# Reading an antibody interface with an ester cyclase

The target is an ester cyclase from Actinomycetes. The site is a patch of β-strands and neighbouring loops, where small side chains lie among several arginines.

Target sequence: MGASDLSDRYRTYISRCNARRFDELREFVAPDVVASETAEGIDNYIAGIEAVVTGFADYRWDLQHLLVDGTWIAARLLGSGTHTGPFRGIAATGRAVRVQELAMYRTEGGMITRCWGDLGATLRDELVSGDGSRGRSTLRG

Starting antibody Fv: VH: QVQLVQSGAEVKKPGASVKVSCKAFGYTFTGALLHWVRQAPGQGLEWVGWILDSEGKTNYAQKFQGRVTMTRDTSISTAYMELSRLRSDDTAVYYCARIRTGWSDEDIWGQGTMVTVSS VL: DIQMTQSPSSVSASVGDRVTIACRASESIDDFLNWYQQRPGKAPQLLIYAADNLQSGVPSRFSGSGSGTDFTLTINSLQPEDFATYYCQQDKEGRLTFGGGTKLEIK

Modelled complex:
């Protein structure tokens, strides 16, 4: 798979996430995918992405930079949404969030087989630091 | 394509309650915040609160706590704001709105509902 | 709740002028700041989101700047249709507050 083909496939993959067409991610992600934030397998991988939009119904992935080297993909994304549903044990707060995501992927035959990303942890950390109490309030005089 | 359409103007006496409706067209209640914002004649914008359209969870400005109740009916994509124990300084235009939170272009305001409280 | 202080409360200016409007938050709101334009008898319309991002369809003579506690809306080359009241609005903590507004009058 050439670099321009992988680049086009990844942009399409992100478009499908933004369109909530999660069943179509099976065209881009291997059945036995291993990801840093989910259990092995495509069903768990998709469930992880679904959890983001459950917590942030309006969540949007905005791809900023995309680098392809052989079978490797590195991406920088800006994410944004409103905390309108439960997310990793935190009930909806109504907070707006804006986060950066740095993700790395390995592919085989144009299919993602490995994903290194920490979006879930990043979003949870954002919510914990601003969960109705200001994160700096513990140190305020 | 997305619109918020509010109920018509209301005239109320002090001590009464008012219930304003806000019907959404072009989307369903699946997890967005719907805000209520009011504006007294010649005055600025004042946030009243929000309702989570999918679950009915609410968050009210402190000033309105105990007097406002926000509800919704997902089957008809309609939200409601009820303000009780009205007084003359509640005279205002009441807006429902979806407020933009990021890269989406969904900042949508209803046309406003004038509520007049007079003896 | 976070208080938003807007200045000036009103300004008179001529067509073609540059106008700046300031907004100060009582504590840091990072870039969680919107600017709205409201014409008489109309609902507010979003101009700027996330402090400095122009809403689709808004003329490029509008711009926003700032982060933290101090924010500015700038209108370059003021036009007759810019007669309106302008509001800043924050949502950092999931509870919205608005500035008091700035009425822009065209001389």
């Amino acid at each position: 798979m050439g670099a321009s083909d992988l680049s086009d496939r990844y942009r399409t993959y992100i478009s499908r996430c933004n369109a909530r067409r999660f069943d179509e991610l099976r065209e881009f992600v291997a059945p036995d995918v291993v990801a840093s934030e989910t259990a092995e397998g495509i069903d768990n991988y998709i469930a992880g992405i679904e959890a983001v939009v459950t917590g942030f119904a309006d969540y949007r992935w905005d791809l900023q930079h995309l680098l392809v080297d052989g079978t490797w993909i590195a991406a920088r994304l800006l994410g944004s949404g409103t905390h309108t549903g439960p997310f990793r044990g935190i009930a909806a707060t109504g907070r707006a969030v804006r986060v950066q995501e740095l993700a790395m992927y390995r592919t085989e035959g144009g299919m993602i087989t490995r994903c290194w990303g920490d979006l879930g942890a990043t979003l949870r950390d954002e919510l914990v630091s601003g969960d109705g109490s200001r994160g700096r309030s513990t140190l305020r005089g | 394509q997305v619109q918020l359409v509010q109920s018509g103007a209301e005239v109320k006496k002090p001590g009464a309650s008012v219930k304003v409706s806000c019907k959404a067209f072009g989307y369903t209640f699946t997890g967005a915040l719907l805000h209520w914002v009011r504006q007294a004649p010649g005055q600025g914008l004042e946030w009243v609160g929000w309702i989570l359209d999918s679950e009915g969870k609410t968050n009210y400005a402190q000033k309105f706590q105990g007097r406002v109740t926000m509800t919704r009916d997902t089957s008809i994509s309609t939200a409601y704001m009820e303000l009780s124990r009205l007084r003359s300084d509640d005279t205002a235009v009441y807006y429902c709105a979806r407020i933009r939170t990021g890269w989406s272009d969904e900042d949508i305001w209803g046309q406003g509902t004038m509520v007049t409280v007079s003896s | 709740d976070i208080q938003m202080t807007q200045s000036p409360s009103s300004v008179s200016a001529s067509v073609g002028d540059r106008v700046t409007i300031a907004c100060r938050a009582s504590e840091s709101i990072d870039d969680f700041l919107n600017w709205y334009q409201q014409r008489p008898g109309k609902a507010p319309q979003l101009l700027i989101y996330a402090a400095d991002n122009l809403q689709s369809g808004v003329p490029s003579r509008f711009s926003g700047s700032g982060s933290g506690t101090d924010f500015t809306l700038t209108i370059n080359s003021l036009q007759p249709e810019d007669f309106a009241t302008y509001y800043c609005q924050q949502d950092k903590e999931g509870r919205l507050t608005f500035g008091g507004g700035t009425k822009l009058e065209i001389k």

HC and LC mark the antibody's heavy and light chains, each numbered sequentially, and residues with neither label belong to the target. All structures and binding effects here are computed rather than measured, so they may be mistaken.

## 1. LC p.Phe32Met

LC Phe32, in CDR-L1, rests against Ala96, Val97 and Arg98. Is binding tighter or looser after LC p.Phe32Met?

Prediction: Looser. The mutant cannot be placed reliably on the target. A flat ring probably covers this strand better than a flexible methionine does. The starting design remains the parent sequence, the best so far and the basis for the next mutant.

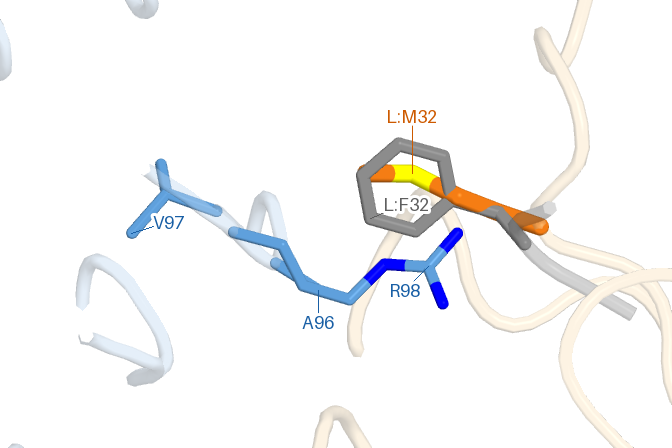
LC p.Phe32Met, with the old side chain gray, the new one orange, and target Ala96, Val97 and Arg98 blue. Only one of the repeated predictions is pictured each time, with dashes for its possible hydrogen bonds; the text goes by what most predictions agree on, which may be fewer bonds.

## 2. HC p.Leu33Ile

HC Leu33, in CDR-H1, lies against Thr82, Thr84 and Gly94. What affinity change should we expect for HC p.Leu33Ile?

Prediction: A decrease. No dependable binding geometry emerges. Size and hydrophobicity are conserved, so the likely difficulty is shape: isoleucine branches closer to the backbone.

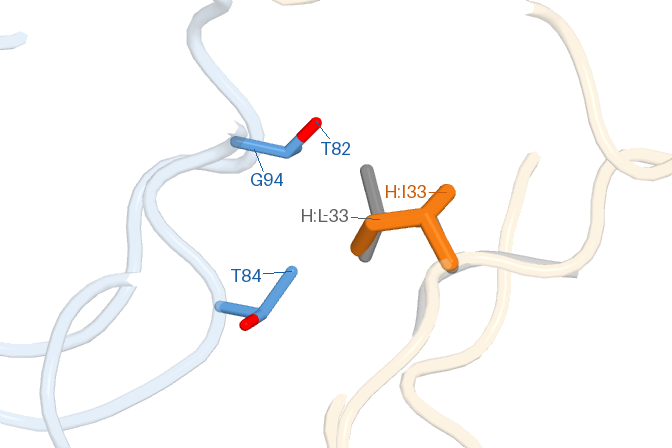
HC p.Leu33Ile laid onto the parent's pose, with Thr82, Thr84 and Gly94.

## 3. HC p.Trp103Pro

HC Trp103, in CDR-H3, contacts Leu78, Ser80 and Arg98, and its backbone hydrogen-bonds to Ser80. What is the net effect of altering the parent sequence with HC p.Trp103Pro?

Prediction: A net loss in binding. The modelled complex becomes uncertain. Proline removes a broad aromatic surface and constrains the backbone, and either could be responsible.

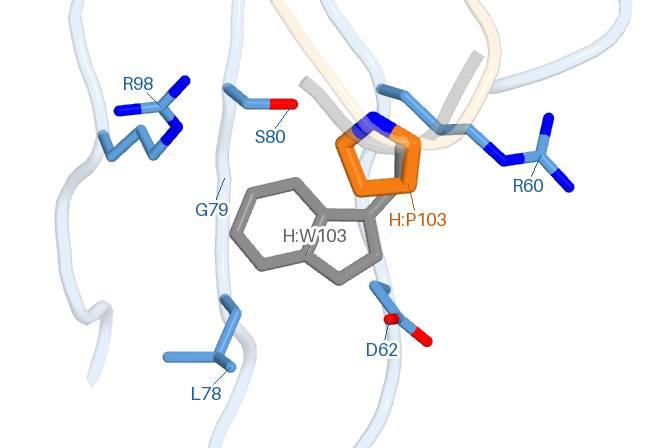
HC p.Trp103Pro laid onto the parent's pose, near Leu78, Ser80 and Arg98.

## 4. HC p.Thr101Ser

HC Thr101, also in CDR-H3, hydrogen-bonds to Thr82 and leans on Ala96. Does HC p.Thr101Ser make a better binder, a worse one, or an equivalent?

Prediction: About equivalent. Serine only grazes Asp58 and Thr82, which suggests that threonine's contacts contribute little. The parent sequence stays.

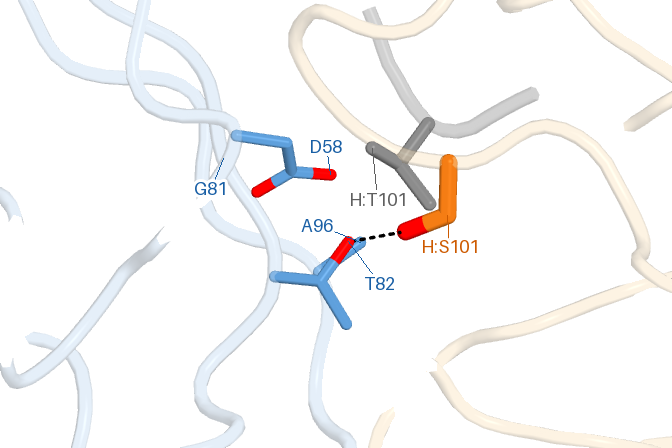
HC p.Thr101Ser beside Asp58, Thr82 and Ala96.

## 5. LC p.Asp31Ile

LC Asp31, in CDR-L1, forms a salt bridge with Arg98. Is binding diminished in the LC p.Asp31Ile mutant?

Prediction: Yes, diminished. There is no trustworthy pose to inspect, but a hydrocarbon side chain cannot pair with arginine's positive charge, making the missing salt bridge a plausible cause.

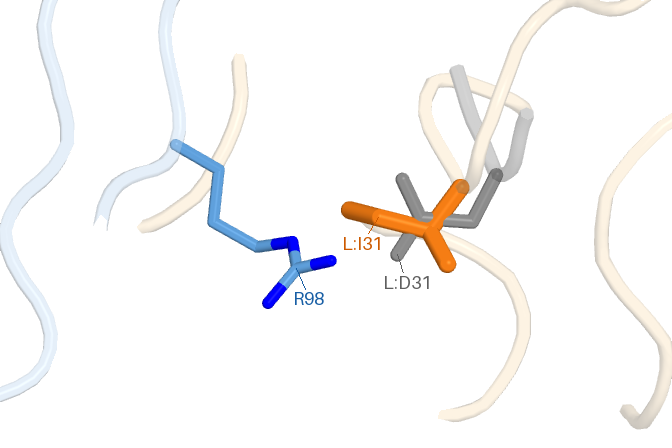
LC p.Asp31Ile with Arg98.

## 6. LC p.Asp91Asn/p.Gly94Lys

In CDR-L3, LC Asp91 brushes Ala96, while LC Gly94 skims Thr93, Gly94 and Arg95 of the target. So, LC p.Asp91Asn/p.Gly94Lys: good idea or bad idea for binding?

Prediction: Bad idea; binding drops. The mutant finds no convincing placement. Both replacements make the loop more positive near Arg95, and lysine adds bulk. Either might matter, and we cannot separate them.

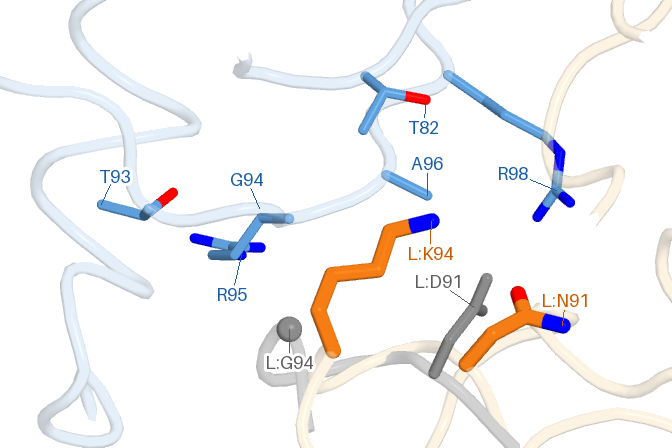
LC p.Asp91Asn/p.Gly94Lys laid onto the parent's pose, near target Thr93, Gly94, Arg95 and Ala96.

## 7. HC p.Leu52Ile

HC Leu52, in CDR-H2, sits against Thr84. Tighter or looser binding after HC p.Leu52Ile?

Prediction: Far tighter, and this mutant becomes the parent sequence. Isoleucine touches Ala57 as well as Thr84, and the antibody shifts on the target. Its branching may suit the space between these two loop residues, although so large a gain probably also reflects the rearranged interface. Several antibody residues now have different partners.

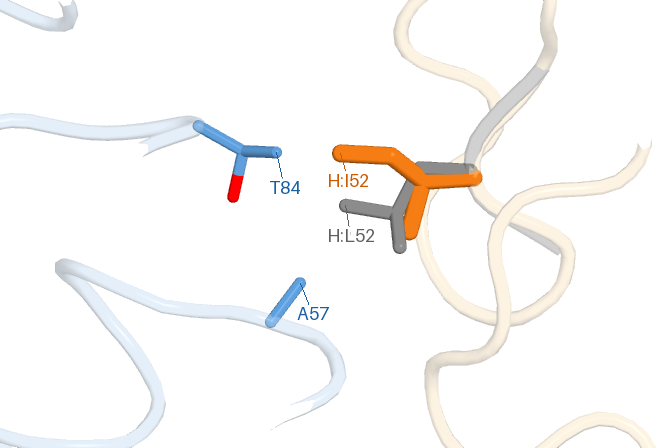
HC p.Leu52Ile with Ala57 and Thr84, the old binder laid onto the new pose.

## 8. HC p.Gly31Asp

HC Gly31, in CDR-H1, now shares a backbone-to-backbone hydrogen bond with Asp58. What is the expected affinity change for HC p.Gly31Asp?

Prediction: A large decrease. The aspartate settles against Ala57 and the antibody moves. HC Leu33 gains contact with Thr84 and Gly94, and HC Trp50 with Thr93. However, HC Ile52 leaves Ala57, and the hydrogen bonds from HC Lys57 to Thr84 and from LC Lys92 to Ala96 disappear. Glycine probably permits a close approach to Asp58 that a larger, like-charged residue prevents.

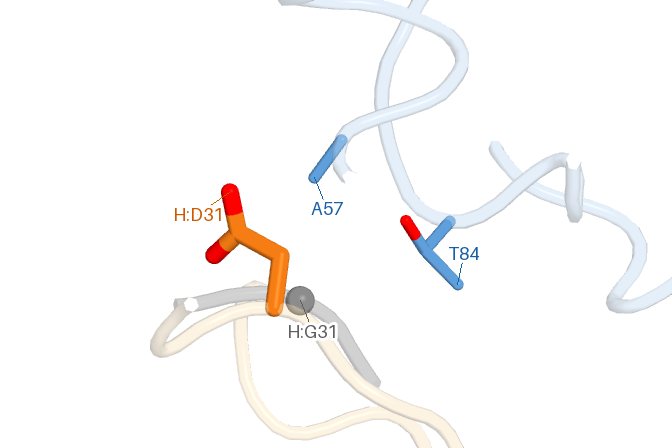
HC p.Gly31Asp with Ala57 and Thr84, the old binder laid onto the new pose.

## 9. LC p.Ala50Leu

LC Ala50, in CDR-L2, only just reaches Arg98. What is the net effect when the parent sequence takes LC p.Ala50Leu?

Prediction: A large net loss in binding. No well-defined complex results. Leucine may crowd Arg98, so a light contact need not mean there is room to fill.

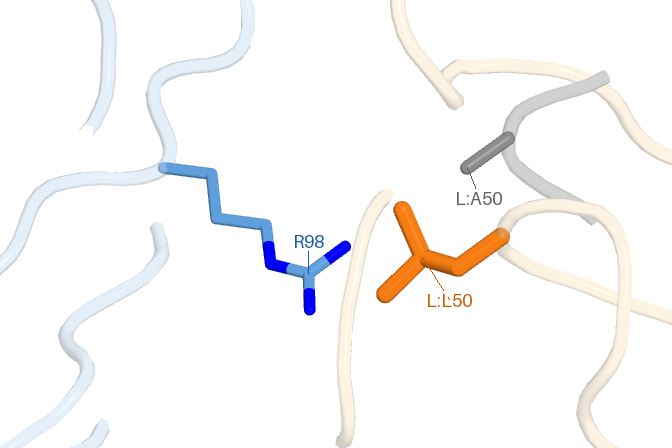
LC p.Ala50Leu beside Arg98.

## 10. LC p.Lys92Gly

The backbone of LC Lys92, in CDR-L3, hydrogen-bonds to that of Ala96. How would you rate LC p.Lys92Gly: better binder, worse binder, or equivalent?

Prediction: Worse binder. The hydrogen bond goes, leaving faint contact with Arg95 and Ala96. Glycine has the backbone atoms needed for that bond, but its flexibility may keep the loop from holding them in place.

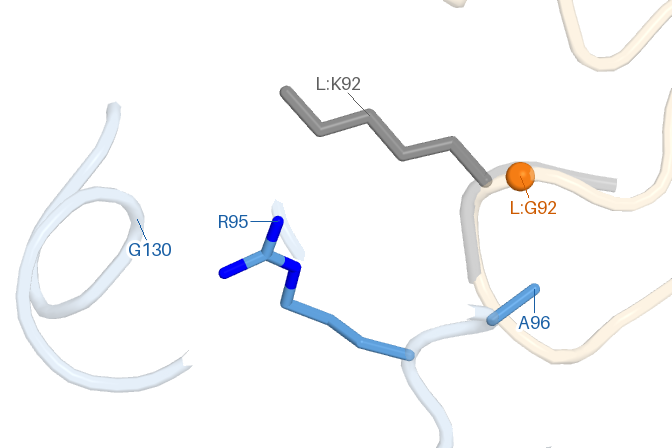
LC p.Lys92Gly near Arg95 and Ala96.

## 11. HC p.Leu33Trp/LC p.Phe32Tyr

In the current parent sequence, HC Leu33 contacts Asp58 and Thr82, and LC Phe32 contacts Ala96 and Arg98. Does HC p.Leu33Trp/LC p.Phe32Tyr diminish binding?

Prediction: Yes, greatly. The antibody's position becomes uncertain. Both replacements enlarge side chains that already meet the target, so crowding is plausible, though neither can be blamed individually.

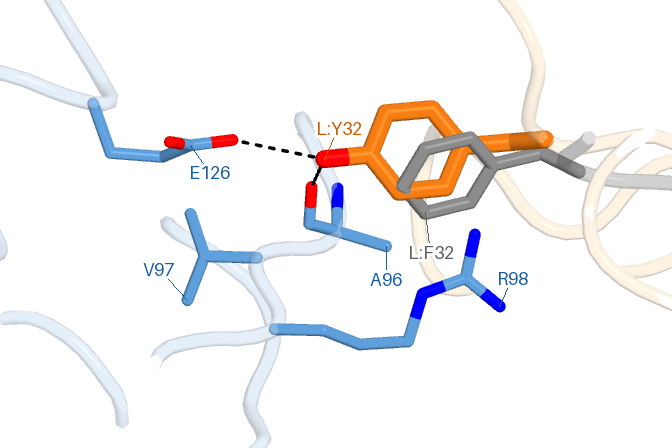
LC p.Phe32Tyr with Ala96, Val97, Arg98 and Glu126.

## 12. HC p.Thr101Ser

Since the pose shifted, HC Thr101 has only glancing contact with Asp58 and Ser80. In this setting, is HC p.Thr101Ser a good idea or a bad one?

Prediction: Neither, really. Binding holds about steady, and the parent sequence is kept. Serine brushes Asp58, Ser80 and Thr82. In both settings, threonine's methyl group seems dispensable.

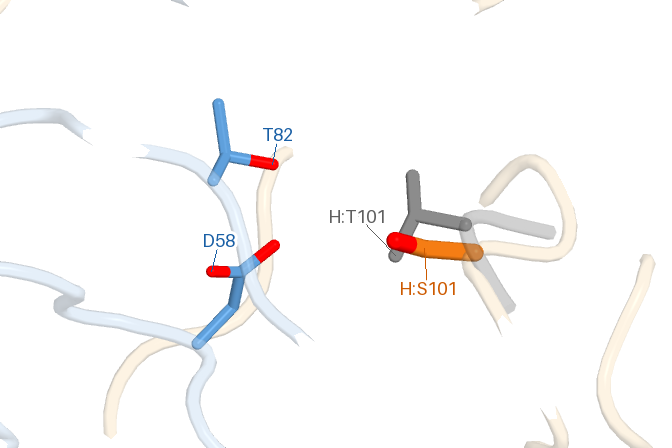
HC p.Thr101Ser with Asp58 and Thr82.

## 13. HC p.Thr101Leu

Stay with HC Thr101 and its marginal contacts with Asp58 and Ser80. Is binding tighter or looser after HC p.Thr101Leu?

Prediction: Tighter, and the replacement joins the parent sequence. Leucine lies across Ser80, Gly81 and Ala96, and its backbone hydrogen-bonds to Arg98. These small target residues probably leave room for a longer hydrophobic side chain, whose packing appears to outweigh the loss of contact between HC Trp103 and Ser80.

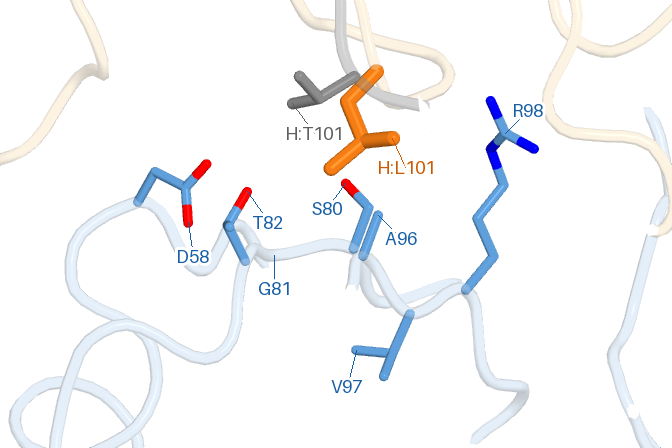
HC p.Thr101Leu among Ser80, Gly81, Ala96 and Arg98.

## 14. HC p.Leu101Ile/LC p.Phe32Leu

HC Leu101 covers Ser80, Gly81 and Ala96 and bonds to Arg98, while LC Phe32 spans Ala96, Val97 and Arg98. What affinity change do you expect for HC p.Leu101Ile/LC p.Phe32Leu?

Prediction: A large decrease. The pose changes, with HC Ile101 retaining just Gly81 and LC Leu32 just Arg98. Both positions remain hydrophobic, so shape and reach probably matter, but the share of each replacement is unknown.

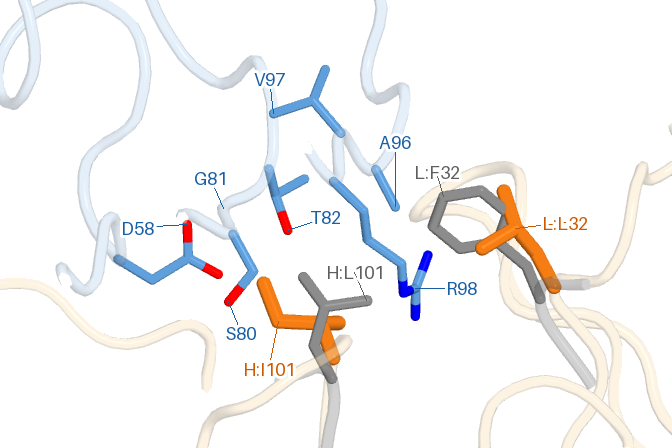
HC p.Leu101Ile/LC p.Phe32Leu with Ser80, Gly81, Ala96, Val97 and Arg98.

## 15. HC p.Leu101Thr/p.Trp103Pro

HC Leu101 has those same partners, and HC Trp103 rests on Leu78 and Arg98. What is the net effect of introducing HC p.Leu101Thr/p.Trp103Pro into the parent sequence?

Prediction: A net loss in binding. Threonine keeps the backbone bond to Arg98 but lacks leucine's packing, and proline makes no lasting contact. Given the earlier single mutants, both replacements probably contribute.

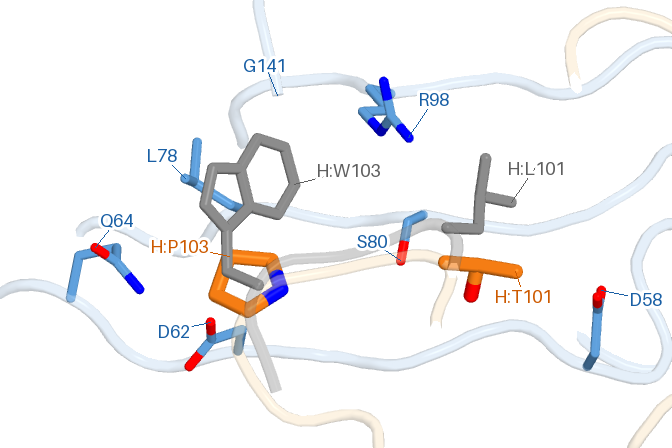
HC p.Leu101Thr/p.Trp103Pro near Leu78, Ser80 and Arg98.

## 16. HC p.Thr30Tyr/LC p.Glu93Met

HC Thr30, in CDR-H1, scarcely reaches Arg20 and Ala57, and LC Glu93, in CDR-L3, grazes target Gly94 and Arg95. Evaluate HC p.Thr30Tyr/LC p.Glu93Met: better binder, worse binder, or equivalent?

Prediction: Better binder, and both replacements enter the parent sequence. Tyrosine lies against Arg20 and Arg60, methionine settles on Gly94 and Arg95, and HC Trp103 gains contact with Leu139. Arginine offers a flat head and an aliphatic stalk, which may suit aromatic and flexible nonpolar partners. The credit belongs to the pair, since neither is tested alone.

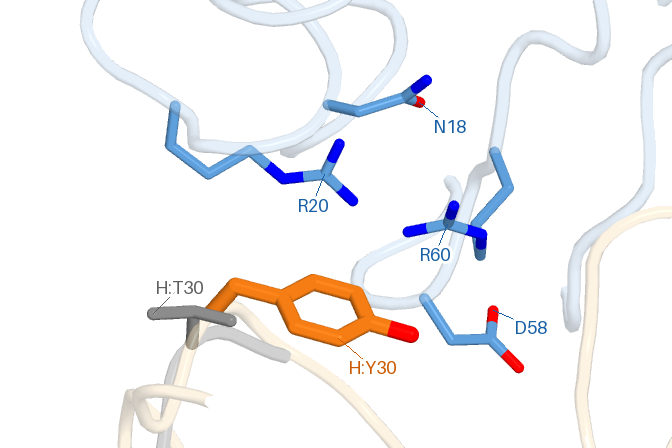
HC p.Thr30Tyr with Asn18, Arg20, Asp58 and Arg60.

## 17. HC p.Trp103Phe

HC Trp103 now touches Leu78, Arg98 and Leu139. Is binding diminished in the HC p.Trp103Phe mutant?

Prediction: No, it is essentially unchanged, and the parent sequence keeps tryptophan. Phenylalanine holds Leu78 and Leu139 while giving up Arg98. A smaller ring apparently suffices against these leucines.

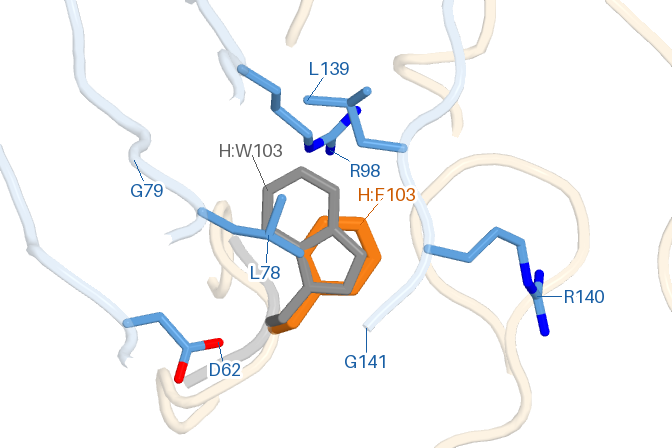
HC p.Trp103Phe beside Leu78, Arg98 and Leu139.

## What does this target want from a binder?

The best design overall is mutant 16, carrying HC p.Thr30Tyr/p.Leu52Ile/p.Thr101Leu and LC p.Glu93Met. It is predicted to bind far better than the start, and its interface is modelled with confidence.

Final sequence: VH: QVQLVQSGAEVKKPGASVKVSCKAFGYTFYGALLHWVRQAPGQGLEWVGWIIDSEGKTNYAQKFQGRVTMTRDTSISTAYMELSRLRSDDTAVYYCARIRLGWSDEDIWGQGTMVTVSS VL: DIQMTQSPSSVSASVGDRVTIACRASESIDDFLNWYQQRPGKAPQLLIYAADNLQSGVPSRFSGSGSGTDFTLTINSLQPEDFATYYCQQDKMGRLTFGGGTKLEIK

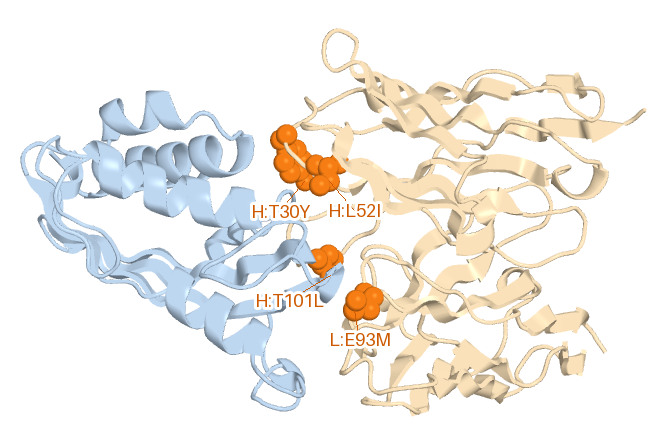
The final complex, with the target pale blue, the binder pale orange, and side chains that differ from the start as orange spheres.

The predictions favor carefully shaped hydrophobic side chains over the target's small residues: HC Ile52 at Ala57 and Thr84, HC Leu101 across Ser80, Gly81 and Ala96, and HC Leu33 at Thr82. They favor phenylalanine at LC 32 and either tryptophan or phenylalanine at HC 103. HC Tyr30 and LC Met93 are favored together, each against arginine.

Acidic partners complement the arginines too. In the modelled complex, LC Asp31 pairs with Arg98, HC Asp105 with Arg60, and LC Asp52 with Arg140, although only the first is tested by replacement. Backbone hydrogen bonds from HC Gly31, LC Lys92 and LC Gly94 appear to help position the loops.

The predictions argue against proline at HC 103, glycine at LC 92, aspartate at HC 31, leucine at LC 50, and a hydrophobic substitute for LC Asp31. Even conservative replacements need judging by location: exchanging leucine for isoleucine lowers predicted binding at HC 33 and greatly raises it at HC 52.